Minibinder design against a GrlR family regulatory protein

The target was a GrlR family regulatory protein from Alcaligenaceae.

Target sequence: MSIEALWSVTFVSTTGKQLTAGNGVIVLETGRILGGDSAFTYVGHYKYDPRADQISASLRIRKYGETDMQSVFGPMYDFELELVGKQLSHDTIRLEGHIKDRPQLQIVIAAQRQAELP

Starting binder sequence: SNLEFNVVELEAQISIAERHLEQNPDDEELVEETREFIDTLKSQLKILERRFPDYFARRRRRQ

Predicted structure:
């Protein structure tokens, strides 16, 4: 299953006592992750370990807009995610993880293939 | 497919909600609200299973 594509993502995390969700798009190509949403950019790397059948990823999330929008972790505007997961089918990936050095700030991400790369 | 993604998304929400319970076991109001939310999500999965039984049968075989 080729992982390289344009993907839409839905992610859910905790913000103190509440659950929050968000959406965005990413491109996966050549071990690179590039994407964003209306308020944040996503830039990072992924790799696949065939022995564990596991995707690992590191992703930097940074606010770029002038809106009052917060991240799914609340008033955090520049942070790094450490993620692991699997491609479940040709069209679906699931990742989970946390903010680097903040393992209590957890996130789960579901991704759906939207387009092949040009 | 859209069905597979909807199922995976529901499972992701249940997973993070269950971790939320684990992190806050002594907050009785939060626990009650979160369990009700989880029950709602699980009911939505049951609706999908009734509507698409062949998909869920195939999914169990892949496990």
């Amino acid at each position: 299953m080729s992982i390289e594509a344009l993907w839409s993502v839905t992610f859910v995390s905790t913000t103190g006592k509440q659950l929050t969700a968000g959406n965005g798009v990413i491109v996966l190509e050549t071990g690179r992750i590039l994407g964003g949403d209306s308020a944040f950019t996503y830039v990072g790397h992924y790799k696949y370990d065939p022995r564990a059948d596991q995707i690992s990823a590191s992703l930097r999330i940074r606010k770029y807009g002038e809106t009052d929008m917060q991240s799914v972790f609340g008033p955090m505007y520049d942070f790094e995610l450490e993620l692991v997961g699997k491609q479940l089918s040709h069209d679906t990936i699931r990742l989970e993880g946390h903010i680097k050095d903040r393992p209590q700030l957890q996130i789960v991400i579901a991704a759906q293939r939207q387009a092949e790369l040009p | 497919s859209n069905l597979e993604f909807n199922v995976v998304e529901l499972e992701a929400q249940i997973s993070i909600a269950e971790r939320h319970l684990e992190q806050n076991p002594d907050d009785e109001e939060l626990v009650e609200e979160t369990r009700e939310f989880i029950d709602t999500l699980k009911s939505q999965l049951k609706i999908l299973e009734r509507r698409f039984p062949d998909y869920f049968a195939r999914r169990r075989r892949r496990q």

All structures and outcomes here were computed rather than measured, with changes in binding reflecting how a structure prediction model rated each variant's interface.

The first round made the replacement H20L in the binder's first helix. H20 had rested against target T14, K17 and L19 and hydrogen-bonded to the K17 backbone. Predicted affinity was much higher, and this variant became the reference, the design on which further replacements were made. L20 kept only the K17 contact, but binder I16 and A17 now reached target L19, and binder V8 reached target R94. Leucine probably suited the hydrocarbon stem of the lysine and let the helix settle more closely.

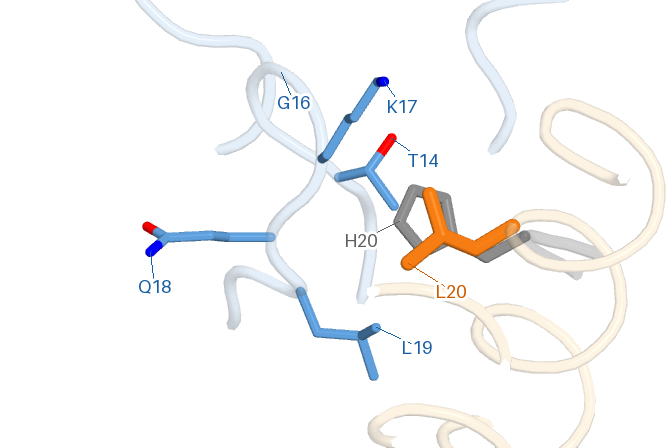
H20L beside target T14, G16, K17, Q18 and L19, with the old side chain gray, the new one orange and target residues blue. These views use one predicted model apiece and draw its polar contacts as dashes; some don't hold up in repeat predictions, and the text doesn't count them.

Round two combined V7I+N24Y. V7 had no consistent target contact, while N24, in the loop after the first helix, grazed target K17. The modelled interaction got stronger, and both replacements entered the reference. I7 still lacked a partner, whereas Y24 lay against K17 and binder L20 reached target T14, although binder N2 and E4 each lost a hydrogen bond. A ring covering the lysine stem is the likelier explanation, but neither replacement was tested alone.

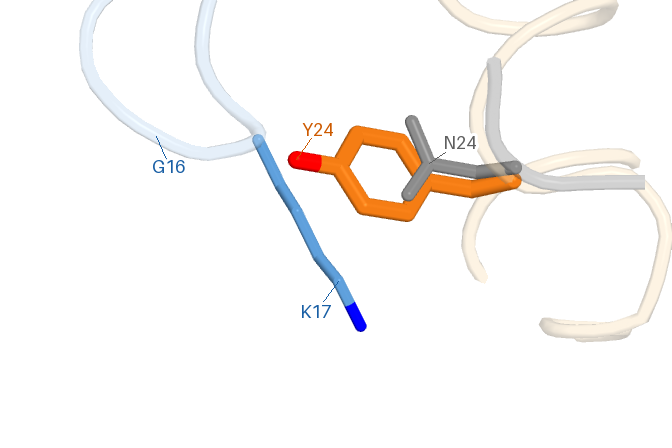
N24Y with target G16 and K17.

Round three tried F37E in the second helix, where the phenylalanine only brushed target L19. Predicted affinity was essentially unchanged, so the reference stood. E37 brushed L19 too, suggesting that this position was too peripheral for its chemistry to matter much.

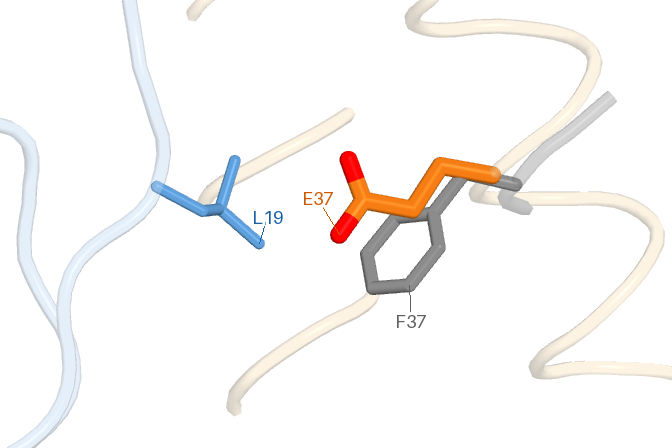
F37E near target L19.

In round four, F5T+I16N altered two residues of the first helix. F5 had lain on target A110, A111 and Q112, with a backbone hydrogen bond to T92, and I16 had sat among target V12, S13, L19, Q106, I107 and V108. The variant scored far below the reference and was dropped. The model could not place it reliably. Small polar side chains presumably failed to cover these largely nonpolar patches, though the loss could not be divided between them.

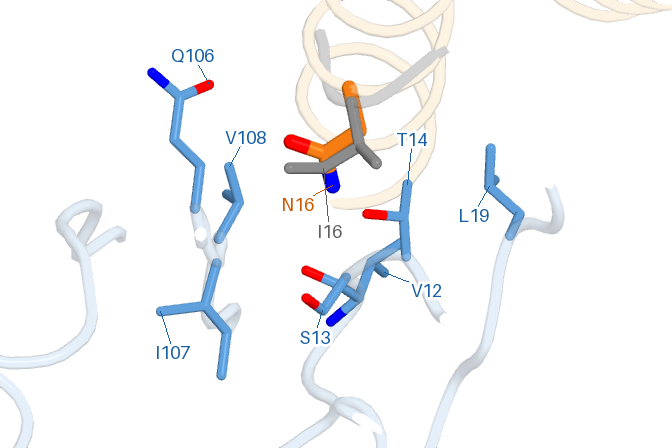
I16N, laid onto the reference pose, among target V12, S13, T14, L19, Q106, I107 and V108.

Round five introduced E9M+Q13M, at positions that touched target T10 and V12, respectively. This pair underperformed in silico and was not kept. Both methionines preserved those contacts and M9 also reached target A110, but binder F5 and V8 lost their interactions with target T92. The added hydrophobic reach may have nudged the start of the helix out of place.

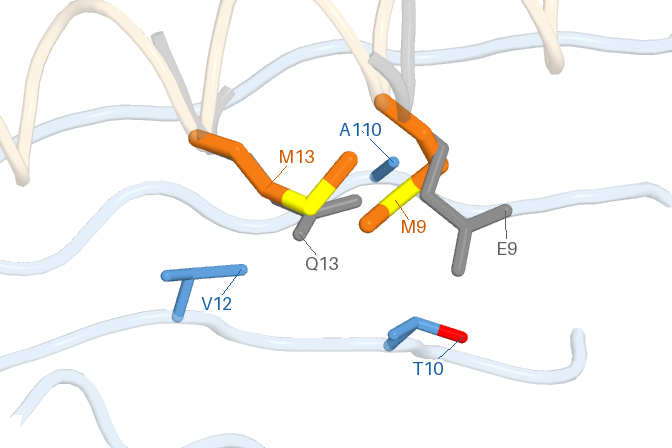
E9M+Q13M with target T10, V12 and A110.

Round six brought E9V+S15T+R19S. E9 had leaned on target T10, S15 had skimmed target R94 and V108, and R19 had touched and hydrogen-bonded to target Q106. The variant scored above the reference and replaced it. V9 stayed on T10, T15 settled against V108, and S19 made only glancing contact with Q106, while binder N2 regained its hydrogen bond to target Q112. Compact branched side chains may have fitted the target's strands well, but no single replacement could take the credit.

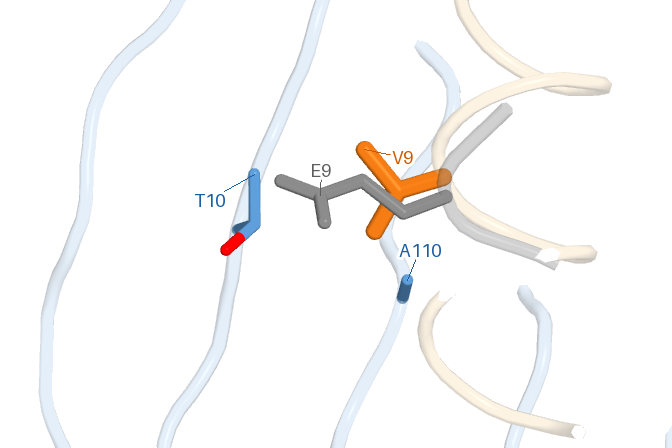
E9V beside target T10 and A110.

Round seven tested V9I+A17W, where V9 had contacted target T10 and A17 had hardly reached target L19. The modelled interaction got much weaker, and both were discarded. I9 extended to target A110, as M9 had, and W17 pressed on L19. Extra bulk on a closely fitted helix was a plausible cause, although the contact changes themselves showed no obvious defect.

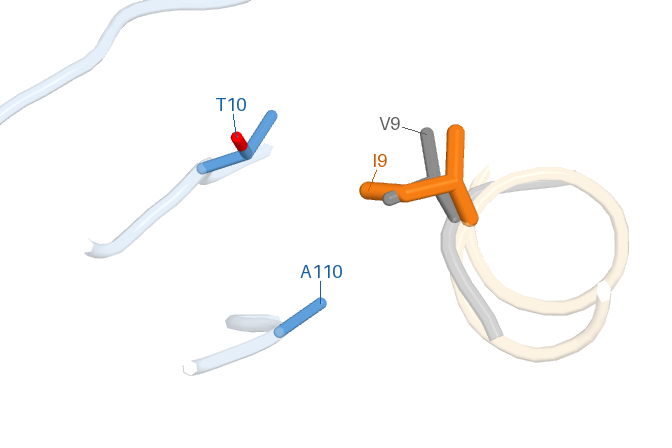
V9I with target T10 and A110.

Round eight applied F5L+A12H+S19A. F5 had covered target A110, A111 and Q112, A12 had sat on target V108, and S19 had grazed target Q106. Predicted affinity fell sharply, and the reference was retained. No dependable bound structure emerged. Losing the ring at position 5 or crowding position 12 seemed more likely causes than trimming the marginal serine.

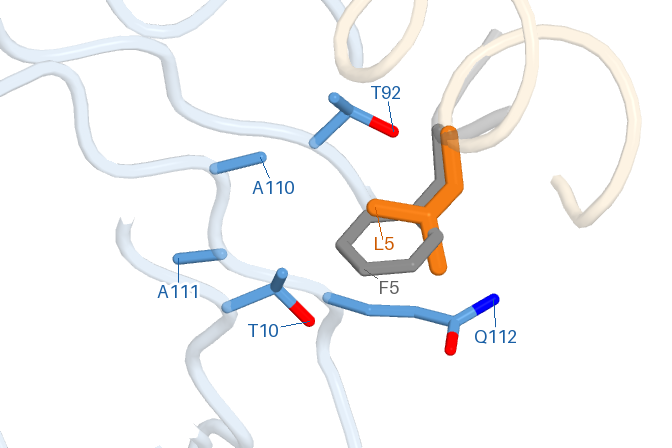
F5L, laid onto the reference pose, near target T10, T92, A110, A111 and Q112.

Round nine repeated F37E on the updated reference, in which F37 still only skimmed target L19. The variant scored about level and was not adopted. E37 remained at the fringe, and new contacts of binder A12 with target V12 and binder A17 with target L19 brought no evident benefit. The position again appeared indifferent to the swap.

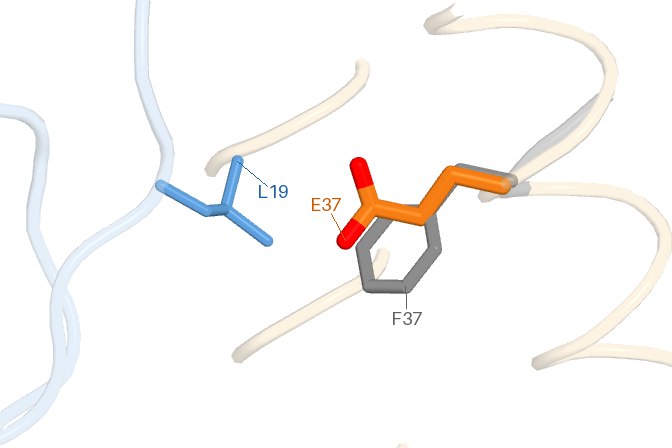
F37E alongside target L19.

Round ten made E4Q+F5L+Y24F. E4 had rested on target L88 and T92, F5 on target A110, A111 and Q112, and Y24 on target K17. The combination underperformed badly in silico and was set aside. Q4 hydrogen-bonded to target S89 and T92, and F24 stayed on K17, but L5 held only Q112, to which binder N2 lost its hydrogen bond. Uncovering the two target alanines probably mattered, since leucine lacks the broad, flat face of a ring.

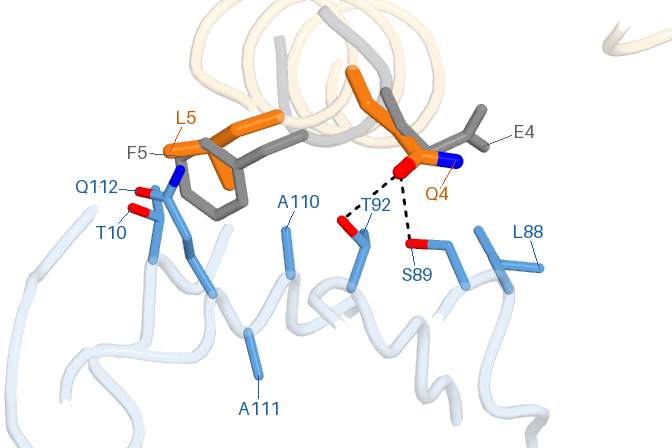
E4Q+F5L with target T10, L88, S89, T92, A110, A111 and Q112.

Round eleven paired S19Y+L30D. S19 had made slight contact with target Q106, and L30, in the second helix, had lain against target K17. Predicted affinity was lower, so neither was carried forward. Y19 reached target T14, Q104 and Q106 and hydrogen-bonded to the Q104 backbone. However, D30 made no lasting contact, and binder D27 lost its salt bridge to K17. Nonpolar cover for the lysine's stem may have been worth more than a second nearby negative charge.

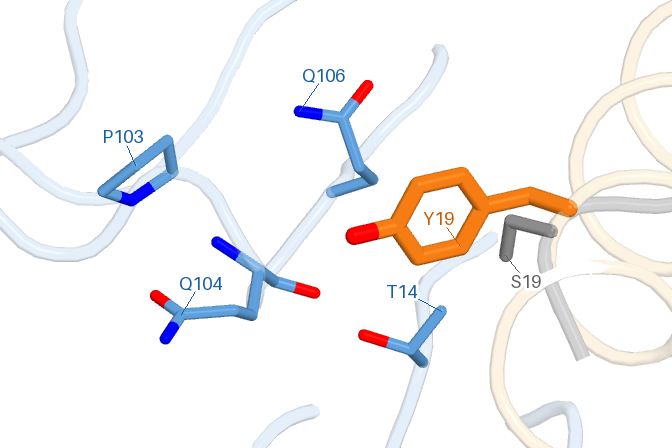
S19Y near target T14, P103, Q104 and Q106.

In round twelve, the replacements were S1N+E4N+Q13L. S1 had brushed target D91 and T92, E4 had touched target L88 and T92, and Q13 had contacted target V12. The variant scored well below the reference and was rejected. N1 had no stable partner, N4 traded L88 for a hydrogen bond to target S89, and L13 remained on V12. These modest shifts did not explain so large a drop.

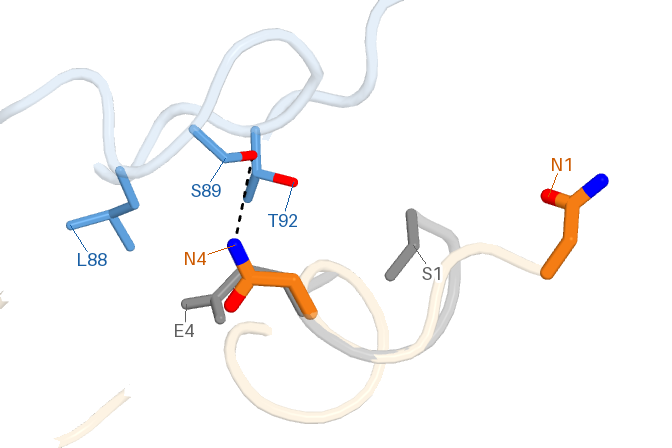
S1N+E4N with target L88, S89 and T92.

Round thirteen tried E4D+T15A+L30M, at positions that had contacted target L88 and T92, V108, and K17, respectively. The modelled interaction weakened, leaving the reference in place. D4 hydrogen-bonded to target S89 but lost L88, A15 only skimmed target R94 and V108, and M30 scarcely met K17. Looser packing at all three sites apparently outweighed a new salt bridge between binder E11 and target R94.

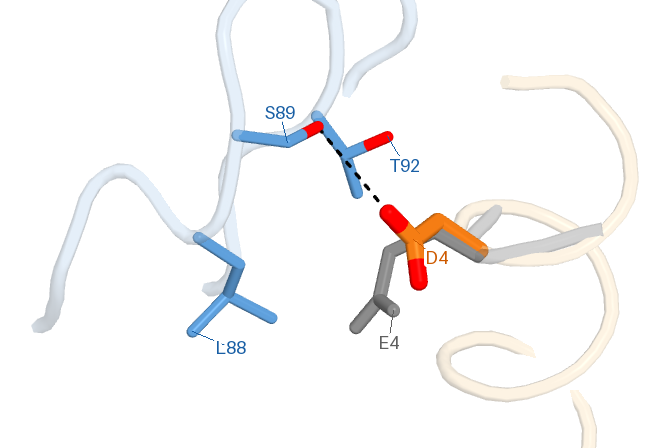
E4D beside target L88, S89 and T92.

Round fourteen made the single replacement A12L, where the alanine had sat against target V108. Predicted affinity was far lower, and alanine stayed. L12 touched target R94, V108, I109 and A110, yet its neighbours came loose: binder V8 left target A110, Q13 left target V12, and T15 left target V108. The leucine probably acted as a wedge under the helix, which would also fit the earlier result with histidine here.

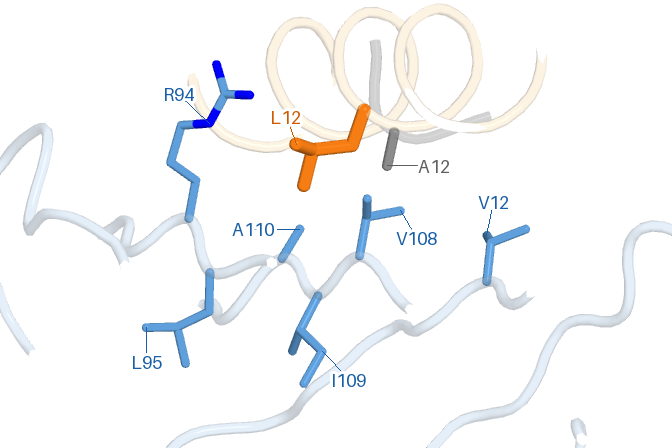
A12L among target V12, R94, L95, V108, I109 and A110.

Round fifteen combined S1K+V8K+L20Q. S1 had grazed target D91 and T92, V8 had lain on target R94 and A110, and L20 on target T14 and K17. This variant heavily underperformed the reference in silico and went no further. Its position on the target was uncertain. Lysine at position 8 would have brought a positive charge next to R94, and glutamine would have reversed the nonpolar change of round one, so either could have contributed.

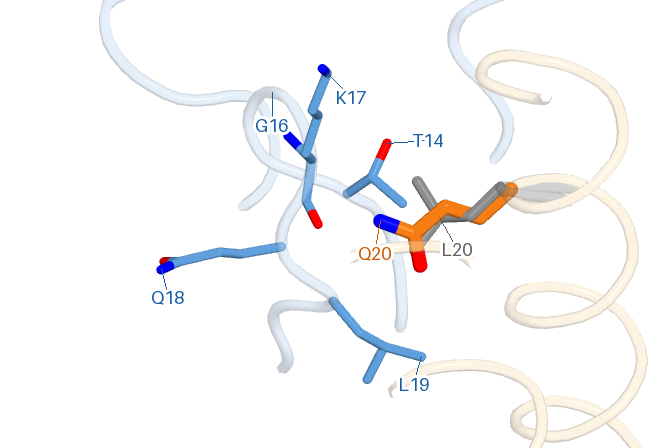
L20Q, laid onto the reference pose, with target T14, G16, K17, Q18 and L19.

Round sixteen tested F5Y+D27H. F5 had spanned target A110, A111 and Q112, and D27, in the loop, had formed a salt bridge with target K17. Predicted affinity hardly moved, and the reference was kept. Y5 preserved the ring's contacts and added a hydrogen bond to target T10, while H27 rested against K17. Either aromatic residue seemed adequate at position 5 and the salt bridge seemed replaceable, unless a gain and a loss had cancelled.

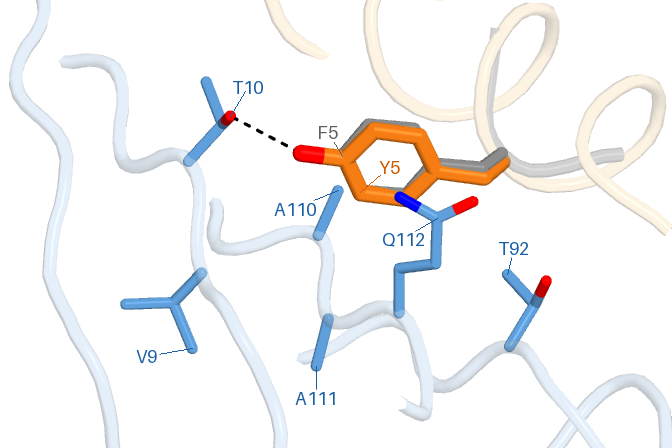
F5Y with target V9, T10, T92, A110, A111 and Q112.

Round seventeen introduced E4A+F5L+I16V. E4 had touched target L88 and T92, F5 target A110, A111 and Q112, and I16 target V12, S13, L19, Q106, I107 and V108. The modelled interaction became far weaker, and the variant was abandoned. A4 only brushed T92, L5 again kept just Q112, and V16 no longer reached Q106 or I107. All three side chains had shrunk, probably leaving too little surface buried.

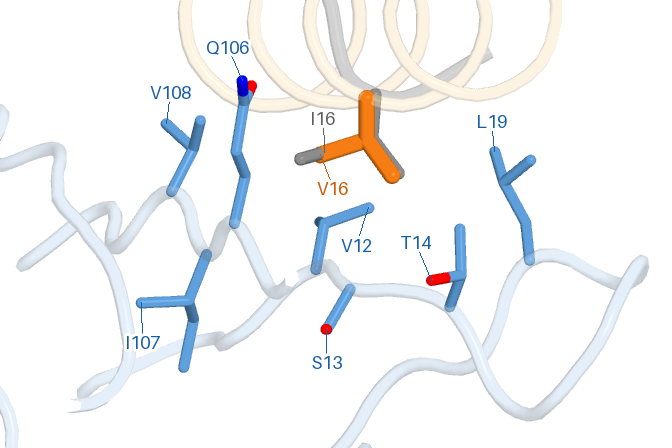
I16V among target V12, S13, T14, L19, Q106, I107 and V108.

Round eighteen made S1M+L30V. S1 had skimmed target D91 and T92, and L30 had rested on target K17. The variant scored above the reference and took its place. M1 had no persistent contact and V30 stayed on K17, but binder N2 gained hydrogen bonds to target T92 and the D91 backbone, and binder F37 settled on target L19. The benefit may have come indirectly through these other residues, and the two replacements were not separated.

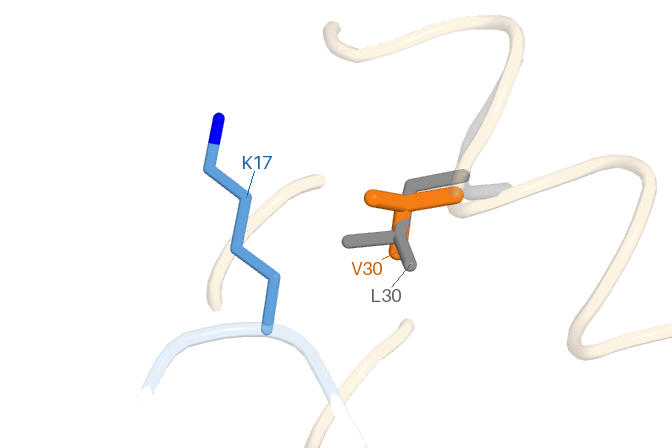
L30V beside target K17.

This was the best design overall, with much higher predicted affinity than the start and a confidently modelled interface. It carried S1M+V7I+E9V+S15T+R19S+H20L+N24Y+L30V.

Final binder sequence: MNLEFNIVVLEAQITIAESLLEQYPDDEEVVEETREFIDTLKSQLKILERRFPDYFARRRRRQ

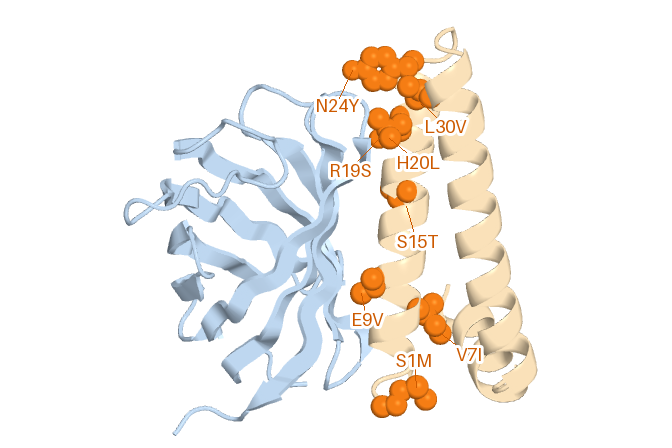
The whole final complex, with the target pale blue, the binder pale orange and side chains that differ from the start as orange spheres.

For this target, the predictions favored a largely nonpolar helix face lying close against the strands. Binder position 5 suited an aromatic ring over target A110, A111 and Q112, and position 16 suited isoleucine in the patch around target V12, I107 and V108. Between them, the favored side chains were compact: valine at 8 and 9, threonine at 15 and especially alanine at 12. Near the binder's N-terminus, N2 supplied hydrogen bonds and E4 lay on target L88 and T92. At the other end of the helix, the predictions favored surrounding target K17 with leucine at 20, tyrosine at 24 and valine at 30, with D27 providing an apparently replaceable salt bridge. Position 37 tolerated either a ring or a charge.

The predictions argued against bulk at 12, against smaller or polar side chains at 5 and 16, and against polar or charged ones at 8, 20 and 30. Variants that replaced E4 or Q13 also fared worse. Apart from those at 12, 20 and 37, these preferences rested entirely on combined replacements and were correspondingly less certain. Extra contacts at one position were not favored when they came at the cost of the neighbours' fit.